Interviewer: The target is 2,3-diketo-5-methylthio-1-phosphopentane phosphatase from Hyphomicrobiales: MQVFSDFDGTISIQDVTDIVLSCFADSQWEDIEQEWKDGRIGSAECMRRQIPLIRATRHELDALLDTVAIDPGFVAFRDYCSESGLPVTVVSDGVDYFIRHVLALNGIRDLPVIANILTHRGVEGQDTYALAPSAATAGCSAGSGVCKCKVIGGIERQIYIGDGRSDFCVSGRAGLVFAKGKLAEYCRDQGISYIAFDDFTDLIPKMQAALPGIARAPRALLQSSIA

The starting nanobody, numbered sequentially along its chain, is: EVQLVESGGGVVQPGGSLRLSCAASGFILGEFVSYWYRQAAGIERELIASIYADSVTHYVDSVKGRFTISRDNSENTMYLQMNSLRAEDTGLYYCATKDISDKDSKRVWGQGTLVTVSS

Modelled complex:
Amino acid sequence: MQVFSDFDGTISIQDVTDIVLSCFADSQWEDIEQEWKDGRIGSAECMRRQIPLIRATRHELDALLDTVAIDPGFVAFRDYCSESGLPVTVVSDGVDYFIRHVLALNGIRDLPVIANILTHRGVEGQDTYALAPSAATAGCSAGSGVCKCKVIGGIERQIYIGDGRSDFCVSGRAGLVFAKGKLAEYCRDQGISYIAFDDFTDLIPKMQAALPGIARAPRALLQSSIA
Amino acid sequence: EVQLVESGGGVVQPGGSLRLSCAASGFILGEFVSYWYRQAAGIERELIASIYADSVTHYVDSVKGRFTISRDNSENTMYLQMNSLRAEDTGLYYCATKDISDKDSKRVWGQGTLVTVSS
Repeated sequence: MQVFSDFDGTISIQDVTDIVLSCFADSQWEDIEQEWKDGRIGSAECMRRQIPLIRATRHELDALLDTVAIDPGFVAFRDYCSESGLPVTVVSDGVDYFIRHVLALNGIRDLPVIANILTHRGVEGQDTYALAPSAATAGCSAGSGVCKCKVIGGIERQIYIGDGRSDFCVSGRAGLVFAKGKLAEYCRDQGISYIAFDDFTDLIPKMQAALPGIARAPRALLQSSIA
Repeated sequence: EVQLVESGGGVVQPGGSLRLSCAASGFILGEFVSYWYRQAAGIERELIASIYADSVTHYVDSVKGRFTISRDNSENTMYLQMNSLRAEDTGLYYCATKDISDKDSKRVWGQGTLVTVSS
């Protein structure tokens, strides 16, 4: 049994790609986003057209990524999963470089990340970026760059954590779903079993209750207790 | 209620300097991405500079090294310092903001201030 988690809006507080585009791309990227919101293009095509619009050096991009916050409970959650023998993998429609940079800022360098692959070419004074899909993506009906339903092996035996539209396919098939935001609304509307959560601090006790026989993380509880 | 007002435009000789101001009311500027755009006659607006978190700035190549965007959160005002002005810098200069915490938010635009660079 493994844990698979979305990144943008689930682990990270905001959508990291939206921040990058808002800071470093001309407003043309918003017209492309509107095509996606209107259903005229899929997520993969949307991002493939948006990423080359980034006008920033590698150093400017890194400085922006240094400002991105994650859920403050996520590090404790990762530690709980490690102590409990639950491998964690990030599965995201986002950009691998952004995700790995943000995780590394929080001391997290060892989690597998399945996401779209950023390519970067720096010629003196000019940086260009492009996006390639993960090698694990094929035949996705949602038109996403990372098809979460395809990349999660044995999905009916796995735990999924998410917040948004990219998680809809997985939520109908995963063995255990933790959901917030639009994903929770979708699961409720479709009659899909899920456990609601607010943040990763809230998630830990809910997962402990849902998975009897998984080793708990009593050290964290003892350290926070006055008794 | 939400409003941006530019000021500081005028006529200047090539090689000269101007400082544009953009005062915000009805919201806190420091929580948003802030922009300067310019529009030359017969051309669509072009983004020239942006600032986020007071330390993350970006410039297009045509102004890099000559223009500096900044923000004073105590005055709820952003600025564009324009140095070494050229004739091609002539145009209407607009400030704008976007709330990046809301994917559906639209940019808020100022009315523009005219900069003319002529000998």

Designer: All the structures and binding outcomes here are computed, not measured.

Interviewer: Could R107T give the binder a tighter predicted hold on the target?

Designer: No, a far looser hold is predicted. Arg107, in the binder's CDR3 loop, forms a salt bridge with Glu30 on a target helix. Threonine is short and uncharged, and the mutant has no reliable bound position, which suggests that this charge pair helps anchor the binder. The starting design remains the baseline.

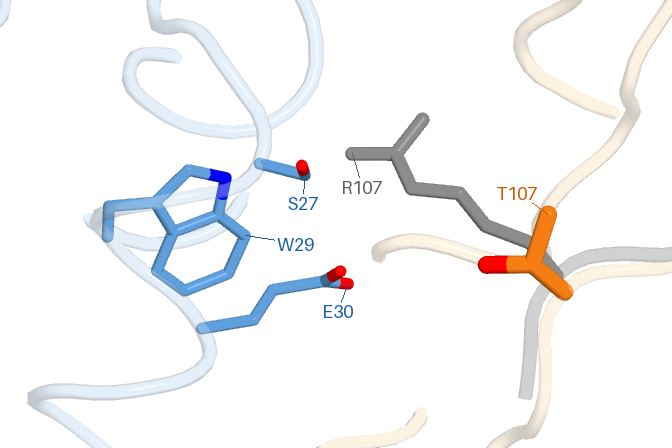
R107T is overlaid on the baseline pose near target Ser27, Trp29 and Glu30, with the old side chain gray, the new one orange and target residues blue. The close-ups each come from a single predicted structure, whose polar contacts are dashed; the description keeps to bonds found in a majority of the models.

Interviewer: Any predicted binding benefit from V33M together with T57H?

Designer: No predicted benefit, no harm. In CDR1, Met33 rests against the target's Ser22 and Cys23, as valine does. In CDR2, His57 only grazes target Glu60, like the threonine it replaces. Elsewhere, binder Tyr52 loses contact with Cys23, and binder Lys103 loses its backbone hydrogen bond to target Lys37. The larger side chains find no new partners, and neither is kept.

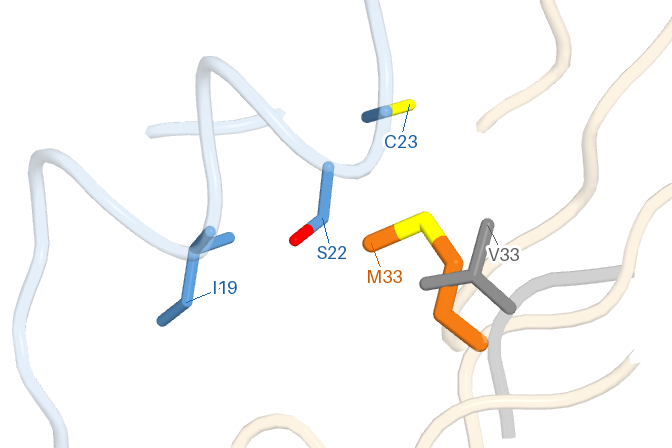
V33M is shown with target Ile19, Ser22 and Cys23.

Interviewer: Is a mutant with D104E and R107Y expected to bind less well than the baseline?

Designer: Yes, much weaker binding is predicted. In the baseline, CDR3's Asp104 pairs with target Lys37 and Arg107 with target Glu30, whereas the mutant cannot be placed with confidence. Glutamate preserves the negative charge at 104, but tyrosine removes the positive one at 107. That makes R107Y the likelier culprit, given R107T, though this pair cannot separate the effects. Both are dropped.

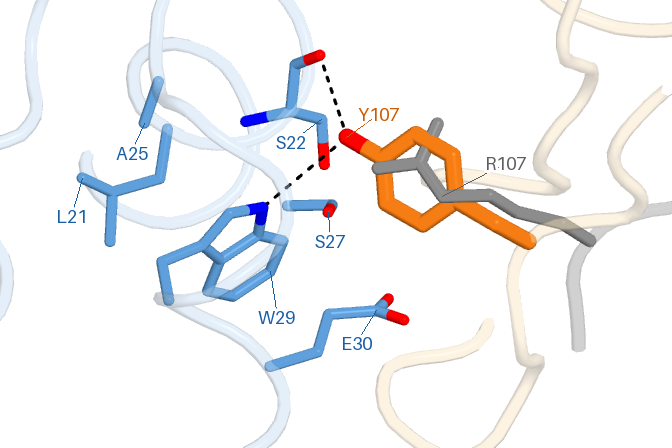
R107Y is shown with target residues including Ser27, Trp29 and Glu30.

Interviewer: Rate K103R as positive, negative or null for predicted affinity.

Designer: Null, going by the prediction. Lys103 in CDR3 forms salt bridges with the target's Asp15 and Asp18. Arginine bridges to Asp15 and Glu33, lies against Asp15, Asp18 and Trp36, and retains the backbone hydrogen bond to Lys37. The binder's Lys98 takes over the bridge to Asp18. This acidic patch seems to accept either positive residue by rearranging its pairings, so Lys103 stays.

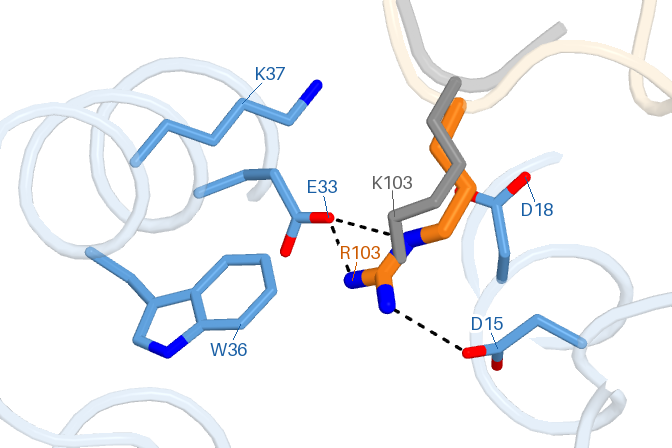
K103R is shown with target Asp15, Asp18, Glu33, Trp36 and Lys37.

Interviewer: Is the H58F mutant expected to bind more weakly than the baseline, or more strongly?

Designer: Far more weakly, the prediction says. His58 in CDR2 sits against the target's Phe24 and Arg55 and hydrogen-bonds to the Arg55 backbone. Phenylalanine offers a ring but no polar atoms for such a bond, and no dependable complex emerges. I infer that packing alone is insufficient here, and histidine is retained.

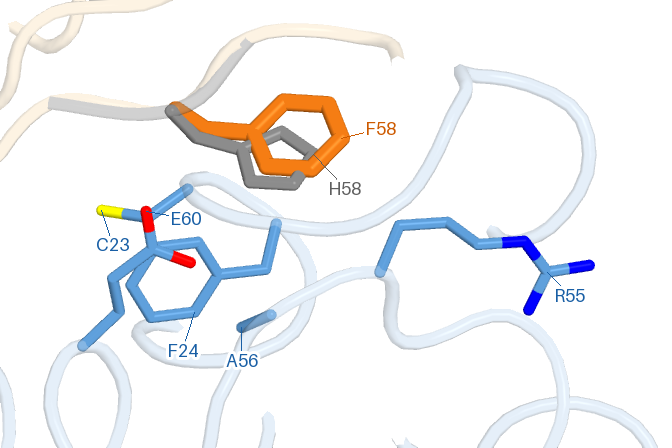
H58F is overlaid on the baseline pose near target Cys23, Phe24 and Arg55.

Interviewer: Could A53L tighten the binder's modelled hold?

Designer: Yes, a tighter hold is predicted. Ala53 in CDR2 has no consistent contact with the target, while leucine reaches Thr67 on a target helix. The longer nonpolar side chain probably covers surface that alanine leaves open; threonine has a methyl group to pack against, despite being polar. A53L joins the baseline.

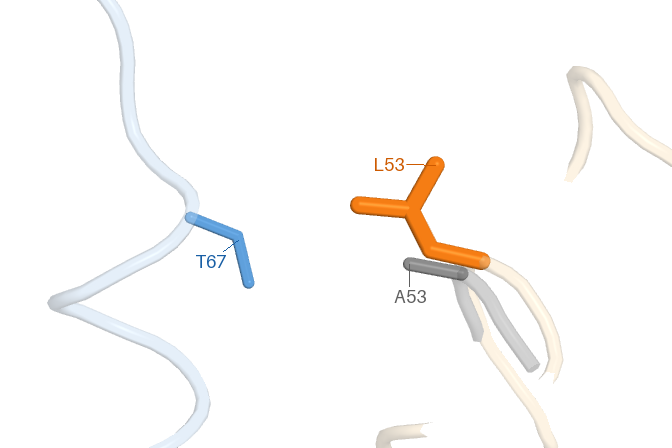
A53L is shown with target Thr67.

Interviewer: Any computed binding benefit from combining V33P and S50N?

Designer: None. The pair is a predicted liability. Val33 touches the target's Ser22 and Cys23, but proline keeps only Ser22. In CDR2, Asn50 preserves serine's hydrogen bond to the Cys23 backbone and adds packing there, while binder Tyr52 gains contact with target Ile19. Proline might strain the binder's backbone, or asparagine might crowd the site, but neither can be singled out. The baseline is unchanged.

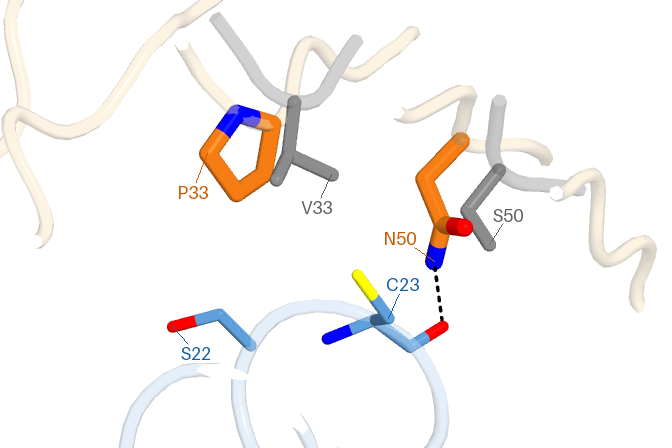
S50N and V33P are shown with target Ser22 and Cys23.

Interviewer: Would a mutant with V56I and I100V be expected to bind less well than the baseline?

Designer: No, better binding is expected. Val56 in CDR2 contacts the target's Phe24 and Leu64, and isoleucine extends that to Ala63 and Thr67. In CDR3, shortening Ile100 to valine gives up target Gln14 but keeps Ile19, which binder Tyr52 now also touches. Fuller coverage of the hydrophobic patch by Ile56 is a plausible reason, although the credit belongs to the pair. Both are carried forward.

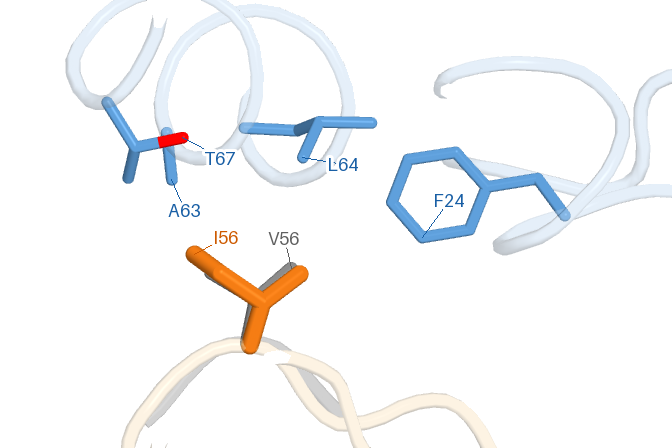
V56I is shown with target Phe24, Ala63, Leu64 and Thr67.

Interviewer: Is V33T positive, negative or null for computed affinity?

Designer: Strongly negative, as modelled. In this baseline Val33 packs against target Ser22, whereas threonine only brushes Ser22 and Cys23. The losses extend to CDR3, where Val100 leaves target Ile19 and Asp104 loses a salt bridge to target Lys182. Threonine is nearly valine's shape, with a hydroxyl replacing a methyl, so this spot probably needs a nonpolar group to seat the binder. Val33 stays.

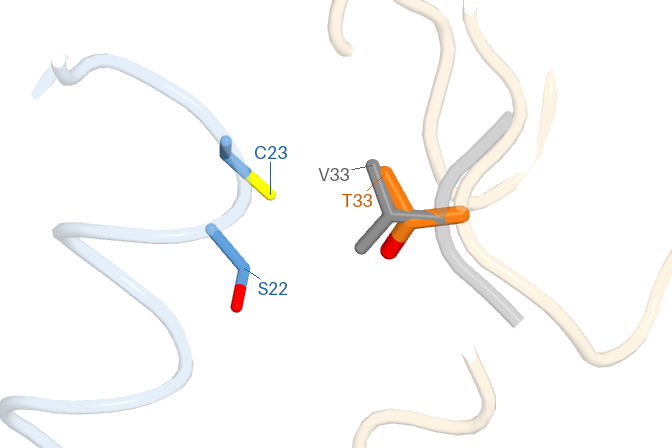
V33T is shown with target Ser22 and Cys23.

Interviewer: Would D104N make the predicted binding weaker or stronger?

Designer: Probably neither; the predictions are roughly equal. The binder's Asp104 forms salt bridges with the target's Lys37 and Lys182, while neutral asparagine makes a hydrogen bond to Lys37. A polar contact seems sufficient, perhaps because the charge pairs gain little over being surrounded by water. The baseline keeps aspartate.

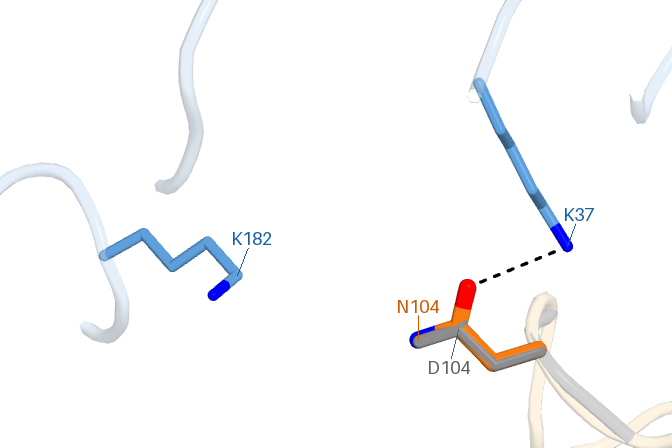
D104N is shown with target Lys37 and Lys182.

Interviewer: Could R107K give a tighter predicted hold on the target?

Designer: Yes, the computed hold is tighter. Lysine keeps arginine's salt bridge to target Glu30, supplying the positive charge that threonine and tyrosine lack. Binder Lys98 also gains a bridge to target Asp18. That same bridge appears with K103R without a net benefit, so the contacts don't fully explain the improvement. R107K enters the baseline.

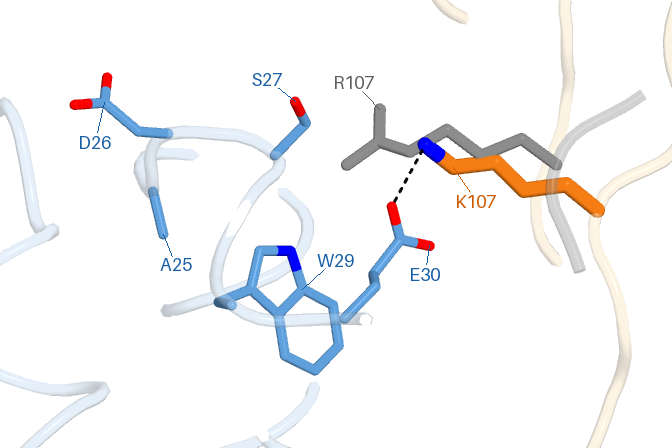
R107K is shown with target residues including Asp26, Trp29 and Glu30.

Interviewer: Any expected binding benefit from F32Y?

Designer: Neither benefit nor harm is predicted. Phe32 in CDR1 makes no lasting contact with the target, and neither does tyrosine. The added hydroxyl apparently has no target partner within reach, so phenylalanine remains.

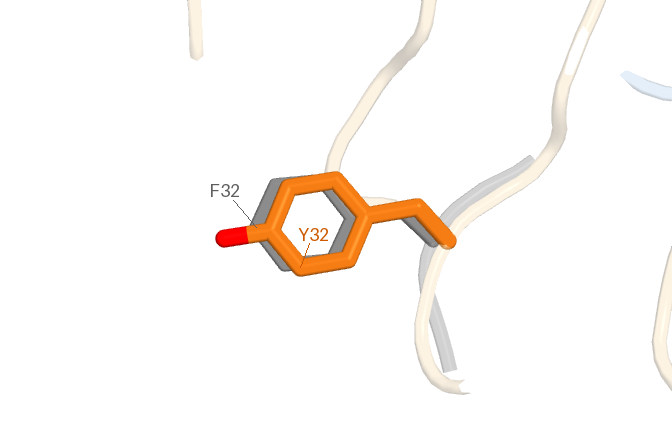
F32Y is shown with no target residue near enough to draw.

Interviewer: Is the Y52W mutant predicted to bind less well than the baseline?

Designer: Yes, weaker binding is predicted. Tyr52 in CDR2 hydrogen-bonds to the target's Gln14 and lies against Cys23 and Leu64. Tryptophan retains only Cys23. Binder Ile56 picks up target Thr67, a contact that comes and goes, but binder Lys103 loses its packing against target Asp15 and Asp18. The bulkier ring lacks tyrosine's hydroxyl and seems to fit less well. It is not kept.

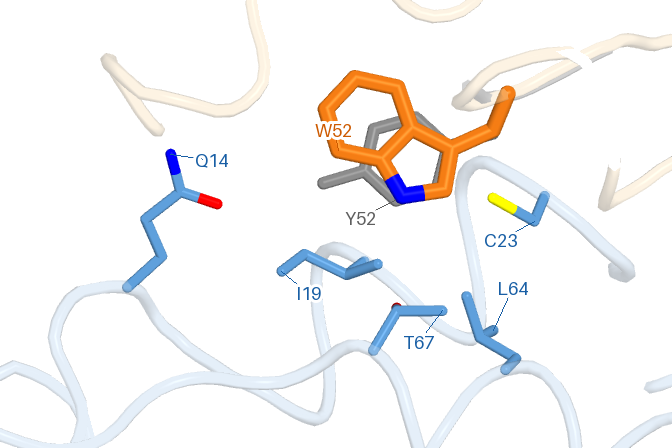
Y52W is shown with target residues including Gln14, Cys23 and Leu64.

Interviewer: How would you rate K98E for predicted affinity: positive, negative or null?

Designer: Negative, by a large predicted margin. Lys98 in CDR3 forms a salt bridge with target Asp18, and with glutamate there the binder has no convincing placement. Reversing the charge removes that attraction and probably adds repulsion from the target's Asp18 and nearby Glu30. Lys98 stays.

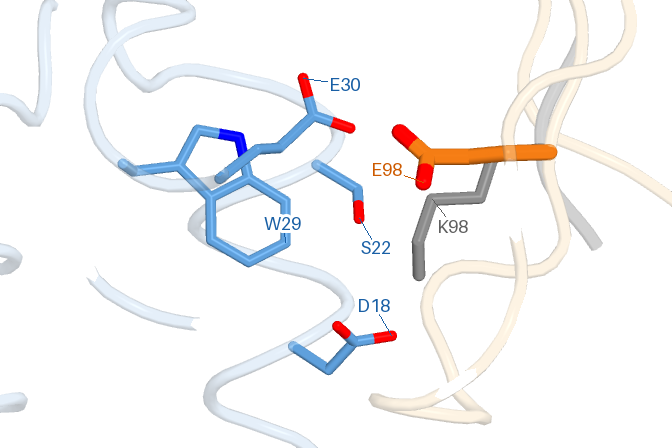
K98E is overlaid on the baseline pose near target Asp18, Ser22, Trp29 and Glu30.

Interviewer: Is the H58R mutant expected to be a weaker binder than the baseline, or a stronger one?

Designer: Probably neither; it is modelled as roughly equal. Like histidine, arginine lies against the target's Phe24 and Arg55, but its hydrogen bond goes to the backbone of Phe24 instead of Arg55. It adds a salt bridge to target Asp26, possibly offset by its closeness to the positive Arg55. Considered alongside H58F, this suggests the position needs both packing and hydrogen bonding. His58 remains.

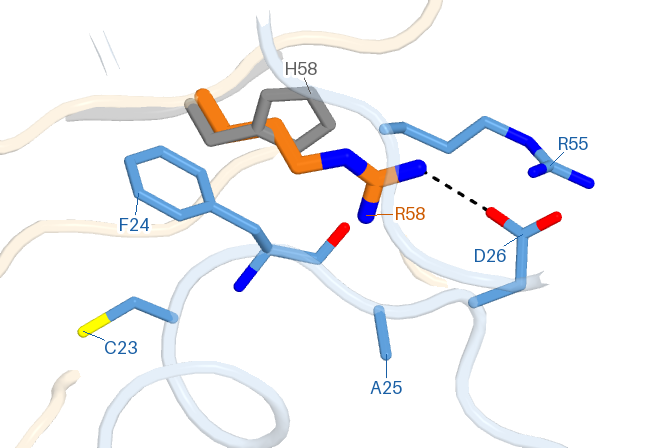
H58R is shown with target residues including Phe24, Asp26 and Arg55.

Interviewer: Could Y52T strengthen the modelled hold?

Designer: No, a much looser hold is expected. Tyrosine spans the target's Gln14, Cys23 and Leu64, while the threonine mutant yields no trustworthy bound arrangement. Threonine has a hydroxyl too, but is probably too short to reach those partners. With tryptophan also falling behind, the site appears to favor tyrosine's particular combination of ring size and polar tip. Tyr52 is retained.

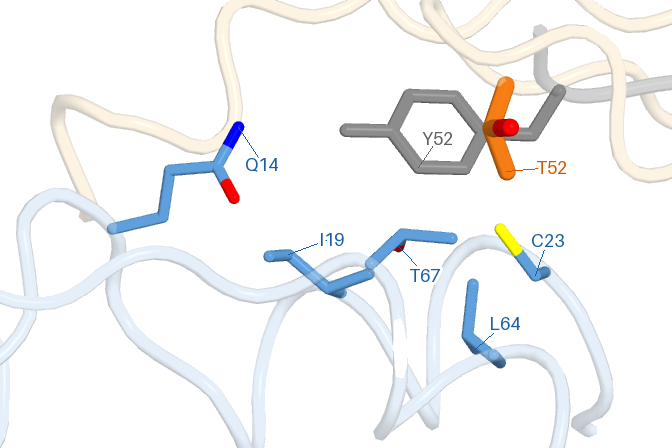
Y52T is shown with target residues including Gln14, Cys23 and Leu64.

Interviewer: Any computed binding benefit from E31S?

Designer: No benefit is predicted, and no harm. Glu31 in CDR1 merely skims target Gln14, and serine has no persistent contact. There seems to be little to lose at this edge of the interface, and the baseline keeps glutamate.

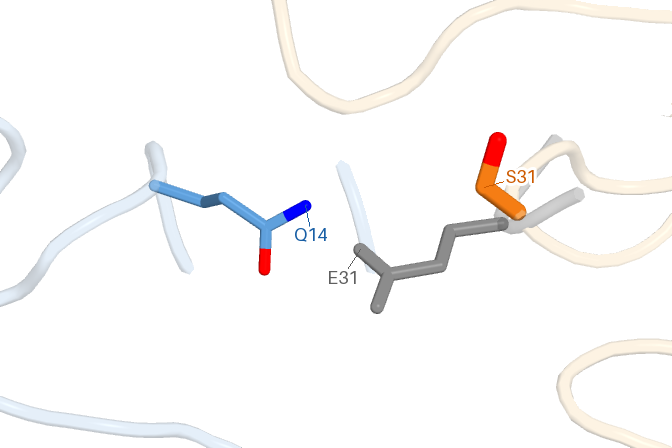
E31S is shown with target Gln14.

Interviewer: Which design comes out best overall?

Designer: The one carrying A53L, V56I, I100V and R107K, which has a confidently modelled interface and is predicted to bind far better than the start. Its sequence is: EVQLVESGGGVVQPGGSLRLSCAASGFILGEFVSYWYRQAAGIERELIASIYLDSITHYVDSVKGRFTISRDNSENTMYLQMNSLRAEDTGLYYCATKDVSDKDSKKVWGQGTLVTVSS

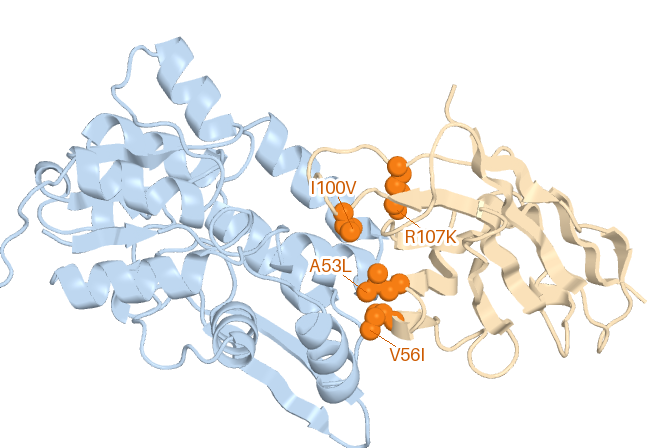
The final complex is shown with the target pale blue, the binder pale orange and the side chains changed by A53L, V56I, I100V and R107K as orange spheres.

Interviewer: What does this target want from a binder?

Designer: The predictions favor positive CDR3 side chains facing the target's acids: Lys98 at Asp18, lysine or arginine at 103 near Asp15, and lysine ahead of arginine at 107 opposite Glu30. They also favor aliphatic packing, with binder Val33 on target Ser22, Leu53 on Thr67 and, as a pair, Ile56 on the Phe24 and Leu64 patch with Val100 on Ile19.

Binder Tyr52 and histidine or arginine at 58 combine packing with hydrogen bonds. The binder's Tyr35 and Ser50 bond to the target backbone at Ser22 and Cys23, though no mutant isolates their contribution. Binder positions 31, 32 and 104 look more forgiving.

The changes to avoid, by these predictions, are removing the positive charge at 107, reversing it at 98, putting polar threonine at 33, losing the hydrogen bond at 58, and replacing Tyr52 with something much smaller or bulkier.